The target was a bacterial PilT protein domain protein.

Target sequence: MRVLIDTHALIWFCEGNPSLSATARAAMEDAANERCVSHASAWEVAIKLSLGKLQIQGGYQMLFPGVLDANGFALLPPSVAHYQALIPLPRHHGDPFDRLIIAQAQVEGLTIVTCDTAFAAYGVPLLW

Starting nanobody, numbered sequentially along its chain: EVQLVESGGGLVQPGGSLTLSCAASGFTVSDYSMAWYRQAPGKKRELVAAIMVDVVLYYMDSVKGRFTISRDNAKNSVYLQMNSLRAEDTAVYYCARVNLFRDDDISWGQGTLVTVSS

The two are predicted to dock like this:
């Protein structure tokens, strides 16, 4: 299975938060899966750290790329094709980071690990 | 009372190996993120490795492939296996119970000295 992990799912995974579903956790732990995290998530976390809305022991590099490297997660950079897919994307979701994640999943054929029901309107496969 | 007691430090030659142990009491190690930090003389304490509640791992760049953090829930203990040791690994190593997403919730051990010298 090829999955794109949203920002909340990643943080909940790292902190052991029970808000992460058992299904999502199993998919993220399974080394047979291709497990991706978007640069959109990396950017969102950097912004939250800059604003003081998030704290990370060991700094930004603990999560990006530290946790990703240690656990076999790939960091997925945006491409022009991703931005092209973003432009006509319906406004069911207003968050620019999540909209890029949706566009990337459409272009790359990825299943999104997310609990956000607003993603369902885009017809991308979801896992939770 | 939360207590963390480190052991296993010592003098070792470059290229050698050591295993650090952290015995925990007053809490269950599997319920928390556990970490090893180190502090070299004149430097700030830095995060070396972590094992989180869901067995999510972290290693700082300079120790990747050489160090392995592990947990033994039956012994309520955390370990740091250190291989291929280098002079720059010389430091006091601290076991900690942490919340990696908060600054104000760290419980420290007393530290154990690791010296890598020929």
């Amino acid at each position: 299975m090829r999955v794109l992990i949203d920002t909340h799912a990643l943080i909940w995974f790292c902190e052991g938060n029970p808000s992460l579903s058992a299904t999502a956790r199993a998919a993220m732990e399974d080394a047979a899966n291709e497990r991706c995290v978007s640069h959109a998530s990396a950017w969102e976390v950097a912004i939250k750290l800059s604003l003081g809305k998030l704290q990370i022991q060991g700094g930004y590099q603990m999560l990006f790329p530290g946790v990703l490297d240690a656990n076999g997660f790939a960091l997925l950079p945006p491409s022009v094709a991703h931005y092209q897919a973003l432009i006509p994307l319906p406004r069911h979701h207003g968050d620019p980071f999540d909209r890029l994640i949706i566009a990337q999943a459409q272009v790359e054929g990825l299943t999104i690990v997310t609990c956000d029901t607003a993603f369902a309107a885009y017809g991308v496969p979801l896992l939770w | 009372e939360v207590q963390l007691v480190e052991s296993g430090g010592g003098l070792v030659q470059p290229g050698g190996s050591l295993t650090l142990s952290c015995a925990a009491s007053g809490f269950t190690v599997s319920d928390y993120s556990m970490a090893w930090y180190r502090q070299a003389p004149g430097k700030k304490r830095e995060l070396v490795a972590a094992i989180m509640v869901d067995v999510v791992l972290y290693y700082m760049d300079s120790v990747k492939g050489r160090f392995t953090i592990s947990r033994d829930n039956a012994k309520n203990s955390v370990y740091l296996q250190m291989n291929s040791l280098r002079a720059e690994d010389t430091a006091v190593y601290y076991c900690a119970r942490v919340n990696l997403f908060r600054d104000d919730d760290i419980s420290w051990g007393q530290g154990t000295l690791v010296t890598v010298s020929s």

All structures and binding effects here were predicted by computation, and none was measured.

The first mutant carried L100M in the binder's CDR3. L100 had rested against target Q57 and M62 and shared a backbone-to-backbone hydrogen bond with Q57. The predicted effect was negative, so the starting design remained the incumbent, the best design so far. The mutant could not be placed reliably on the target, which left no contacts to explain the loss.

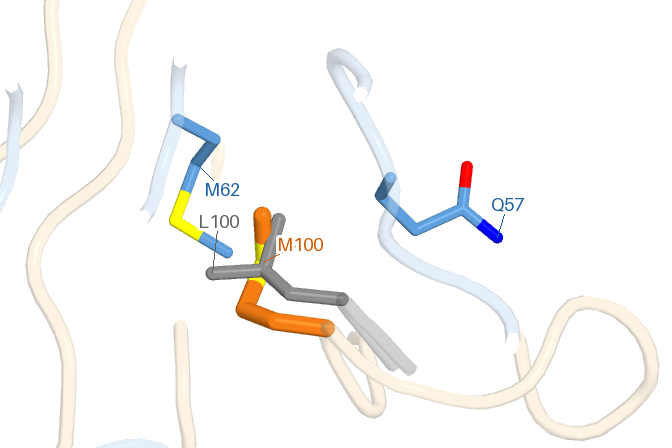
L100M is shown with target Q57 and M62, the old side chain in gray, the new one in orange and the target residues in blue. Dashes in these pictures mark polar contacts in a single prediction; a bond that most other predictions lack is treated as absent in the text.

R102D reversed the charge of a CDR3 arginine that had made a backbone hydrogen bond to target Q57. By the model, this mutant was less likely to bind than the incumbent. Its pose was uncertain, so a preference for arginine's charge or length was only a guess.

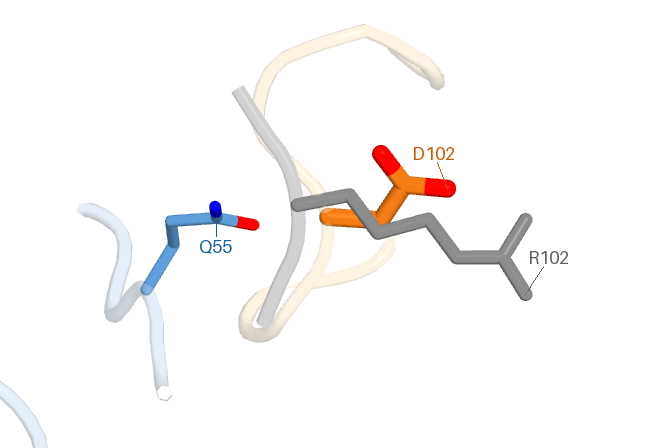
R102D is shown beside target Q55.

L100V replaced the leucine lying against target Q57 and M62 with a shorter side chain. It was predicted to destabilize the complex greatly. No dependable pose emerged, but valine, which branches close to the backbone, may have lacked the reach to cover those residues.

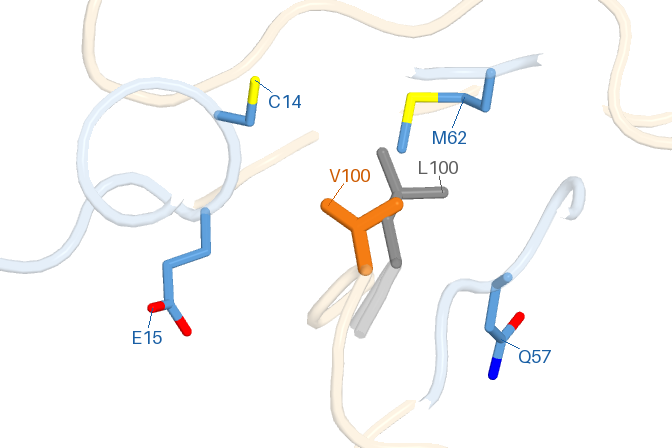
L100V appears with target C14, E15, Q57 and M62.

The next mutant combined V53R in CDR2, where valine had touched target G16, with R102T, at the arginine bonded to target Q57. It was expected to be a weaker binder. With no trustworthy structure and both changes made together, the loss could not be assigned to either.

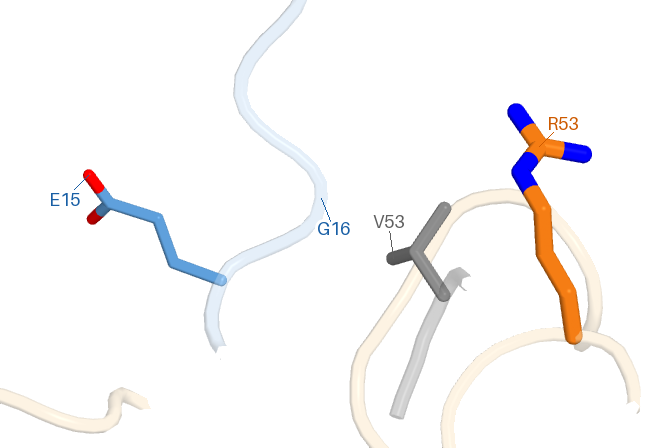
V53R is shown near target E15 and G16, with the mutant laid onto the incumbent's pose.

Y58I removed a CDR2 aromatic ring that had lain against the target's helical residues M62 and G66. The predicted effect was strongly negative. The model did not settle on a binding geometry, though isoleucine plausibly suffered from offering neither tyrosine's broad face nor a hydroxyl.

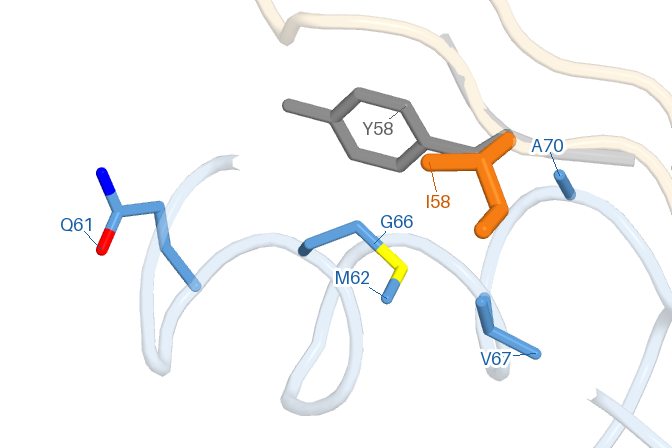
Y58I is overlaid on the incumbent's pose, with target Q61, M62, G66, V67 and A70.

V55I enlarged a CDR2 valine that had only grazed target N71. The predicted effect was neutral, and the incumbent stayed. Isoleucine made the same marginal contact, suggesting that this side chain contributed little to the interface.

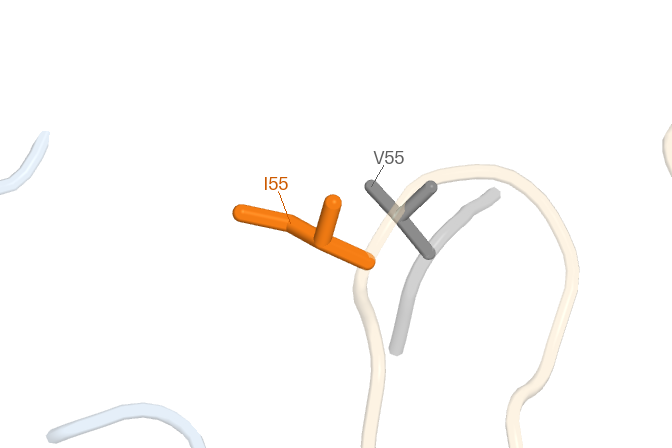
V55I is shown with no target residue near enough to draw.

L57I altered a CDR2 leucine that had formed a backbone hydrogen bond to target N71. By the model, the mutant was about as likely to bind as the incumbent, and it was not kept. I57 merely brushed target A70, while binder Y58 left target G66 and binder K64 lost its salt bridge to target D69. A new hydrogen bond from binder N99 to target E15 may have offset those losses.

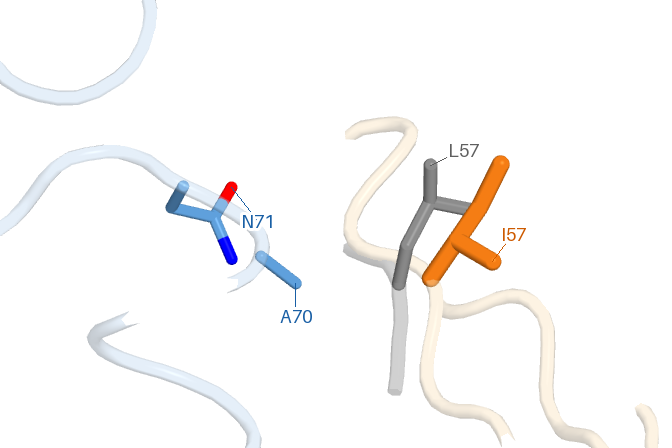
L57I appears beside target A70 and N71.

L100M and D103L were then made together in CDR3, where L100 had contacted target Q57 and M62, and D103 had leaned on target Q55. The pair was predicted to stabilize the complex greatly, and this mutant became the incumbent. M100 kept the leucine's contacts. L103 lay across target Q55 and Q57 and made a backbone hydrogen bond to Q55, while binder N99 gained one to Q57. Since L100M alone had been unfavorable, the gain probably came from D103L, by itself or in cooperation with methionine. Leucine could cover the glutamines' methylene groups without the cost of stripping water from a carboxylate.

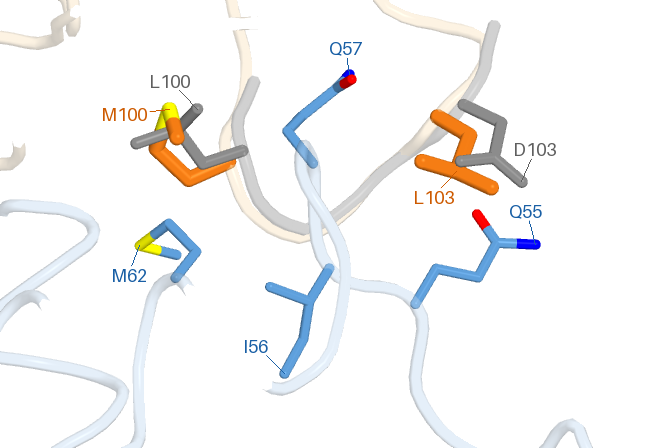
L100M and D103L are shown with target Q55, I56, Q57 and M62.

On that background, V53P replaced the CDR2 valine next to target G16. The mutant was expected to be a stronger binder and took over as incumbent. P53 touched target E15 as well as G16. Its ring likely fitted the spot where the target helix gave way to a loop, and it may also have stiffened CDR2 in a suitable shape.

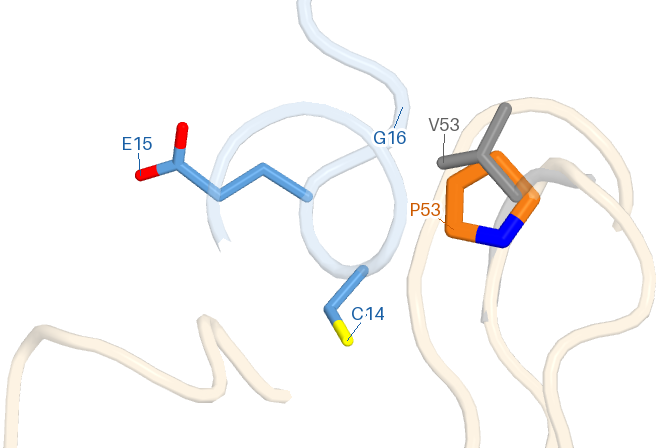
V53P appears with target C14, E15 and G16.

L103T put a small polar residue where leucine had spanned target Q55 and Q57. The predicted effect was negative, and leucine stayed. T103 kept the backbone hydrogen bond to target Q55 and the contact with Q57, and it added a hydrogen bond to Q55, but it no longer packed against that residue. Nonpolar coverage seemed to be worth more here than the extra polar bond.

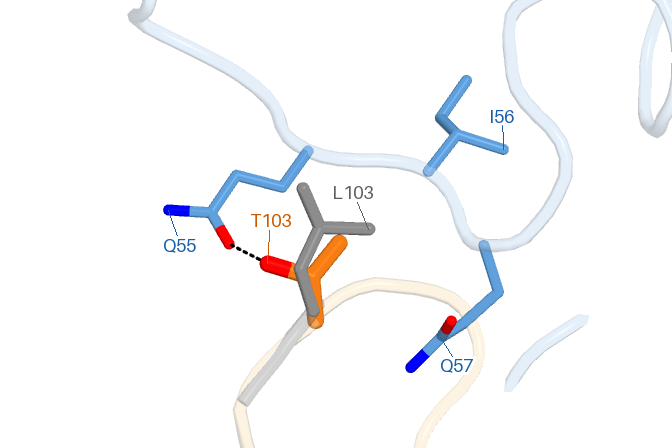
L103T is shown against target Q55, I56 and Q57.

Y58T shortened the tyrosine that sat on target M62 and G66. Predicted stability was essentially unchanged, and the incumbent kept its tyrosine. T58 hydrogen-bonded to the backbone of target M62 and contacted M62 and V67, while binder L47 took up a contact with M62 and binder M100 gave one up. The hydroxyl may have compensated for the missing ring as isoleucine could not, although those two mutants had different backgrounds.

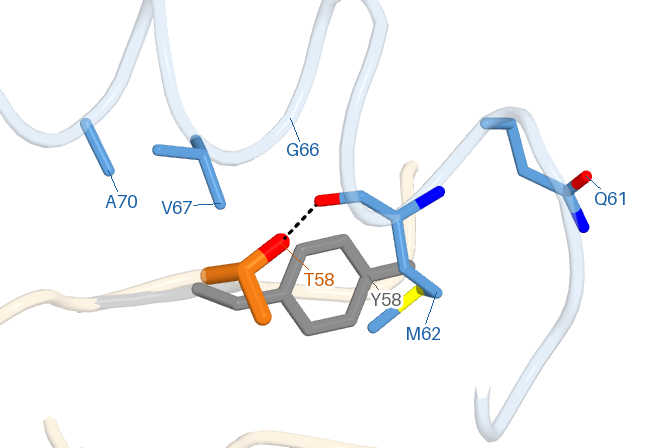
Y58T appears among target Q61, M62, G66, V67 and A70.

R102Y placed an aromatic ring at the arginine with the backbone hydrogen bond to target Q57. By the model, this mutant was far less likely to bind. Y102 preserved that bond and binder V56 gained contact with target N71, but binder N99 lost its backbone hydrogen bond to Q57. Arginine may have helped hold the surrounding CDR3 in shape.

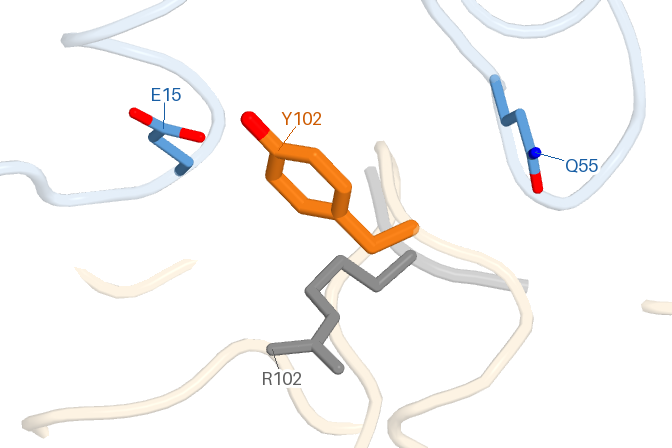
R102Y is shown with target E15 and Q55.

R102L exchanged the same arginine, still bonded to target Q57, for an aliphatic residue. A much weaker binder was expected. L102 scarcely reached Q57, and the backbone hydrogen bonds from binder N99 to target Q57 and from binder L103 to target Q55 both disappeared. Every mutant lacking R102 had fared worse, consistent with a role in supporting the loop, though the contacts did not reveal how its side chain would do so.

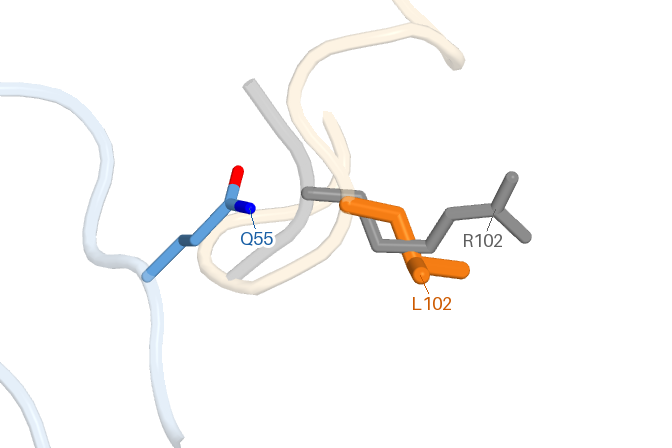
R102L appears next to target Q55.

L57F enlarged the binder leucine that had a backbone hydrogen bond to target N71. The change was predicted neither to stabilize nor to destabilize the complex, and it was not carried forward. F57 made the same bond and added nothing. Together with L57I, this suggested a position tolerant of different hydrophobic shapes.

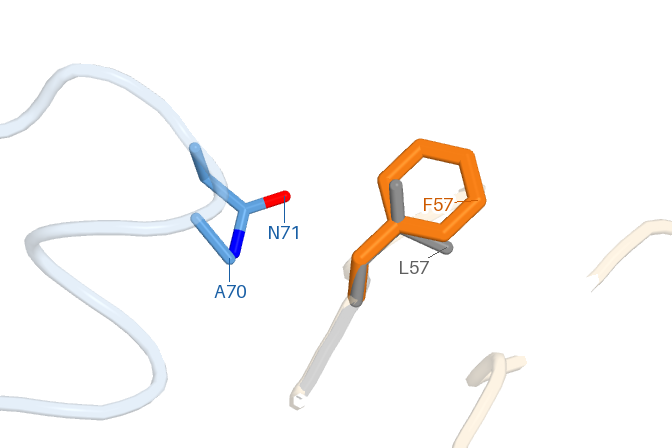
L57F is shown near target A70 and N71.

V56Y introduced a large ring where a CDR2 valine had nestled among target F13, C14 and V67. The predicted effect was strongly negative. Of those partners, Y56 retained only V67. The bond from binder L57 to target N71 and the salt bridge from binder K64 to target D69 were also lost. Tyrosine was probably too bulky for this hydrophobic patch and displaced the neighboring stretch of the binder.

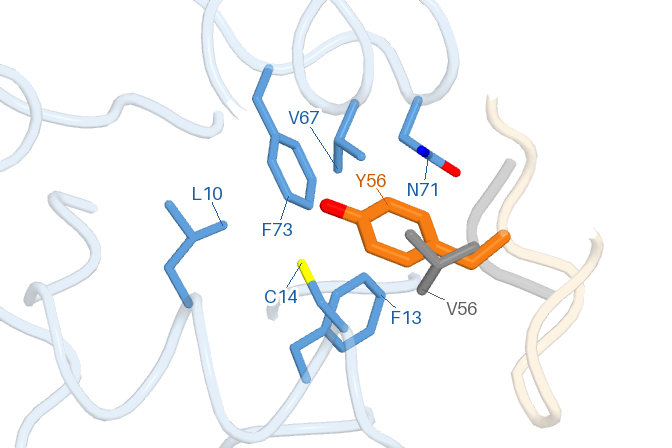
V56Y appears with target L10, F13, C14, V67, N71 and F73.

D54L removed a CDR2 aspartate that had lain against target R25 and formed a salt bridge with it, while sitting close to the like-charged target E29. The change was predicted to stabilize the complex greatly, and the mutant became the incumbent. Binder L54 still contacted target R25 and now also reached F13 and G16. Wider nonpolar contact and relief from repulsion by E29 apparently outweighed the lost salt bridge.

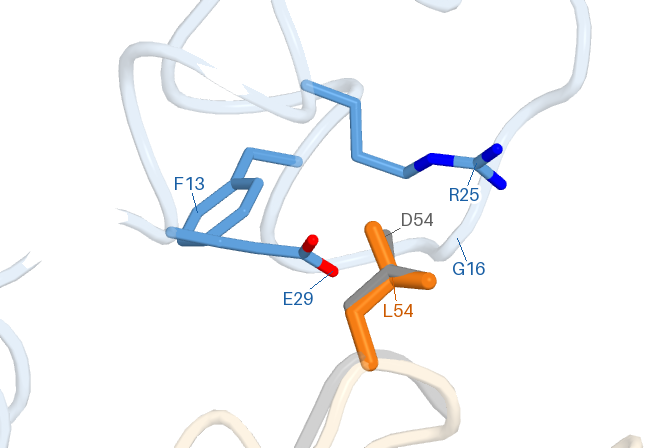
D54L is shown with target F13, G16, R25 and E29.

The best design overall carried V53P, D54L, L100M and D103L. Its interface was modelled with confidence, and it was expected to be a far stronger binder than the starting nanobody.

Final sequence: EVQLVESGGGLVQPGGSLTLSCAASGFTVSDYSMAWYRQAPGKKRELVAAIMPLVVLYYMDSVKGRFTISRDNAKNSVYLQMNSLRAEDTAVYYCARVNMFRLDDISWGQGTLVTVSS

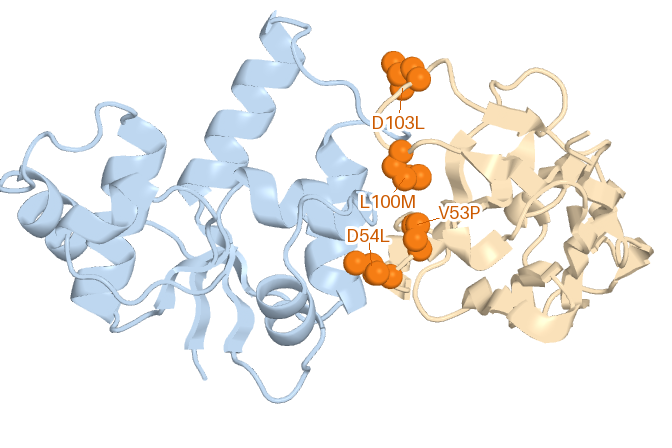
The whole final complex is shown with the target in pale blue, the binder in pale orange and the side chains that differ from the start as orange spheres.

Against this target, the predictions favored a nonpolar CDR2 face: proline at binder position 53 against target E15 and G16, leucine at 54 against target F13, G16 and R25, and a compact valine at 56 among target F13, C14 and V67. Binder position 58 accepted tyrosine or threonine beside target M62, while positions 55 and 57 tolerated the hydrophobic changes tried.

In CDR3, they favored backbone hydrogen bonds along the target's Q55 to Q57 loop, with arginine at binder position 102, leucine at 103 and a long nonpolar side chain at 100, where methionine did well only once D103 had been replaced. Binder F101 covered target I11, C14, E15, I56 and M62, and framework Y37, L47 and K64 met target Q57, G58 and D69 respectively, but these positions were never varied. The predictions argued against replacing binder R102, and against valine at 100, isoleucine at 58, a bulky ring at 56, an acid at 54 near target E29, or a small polar side chain at 103.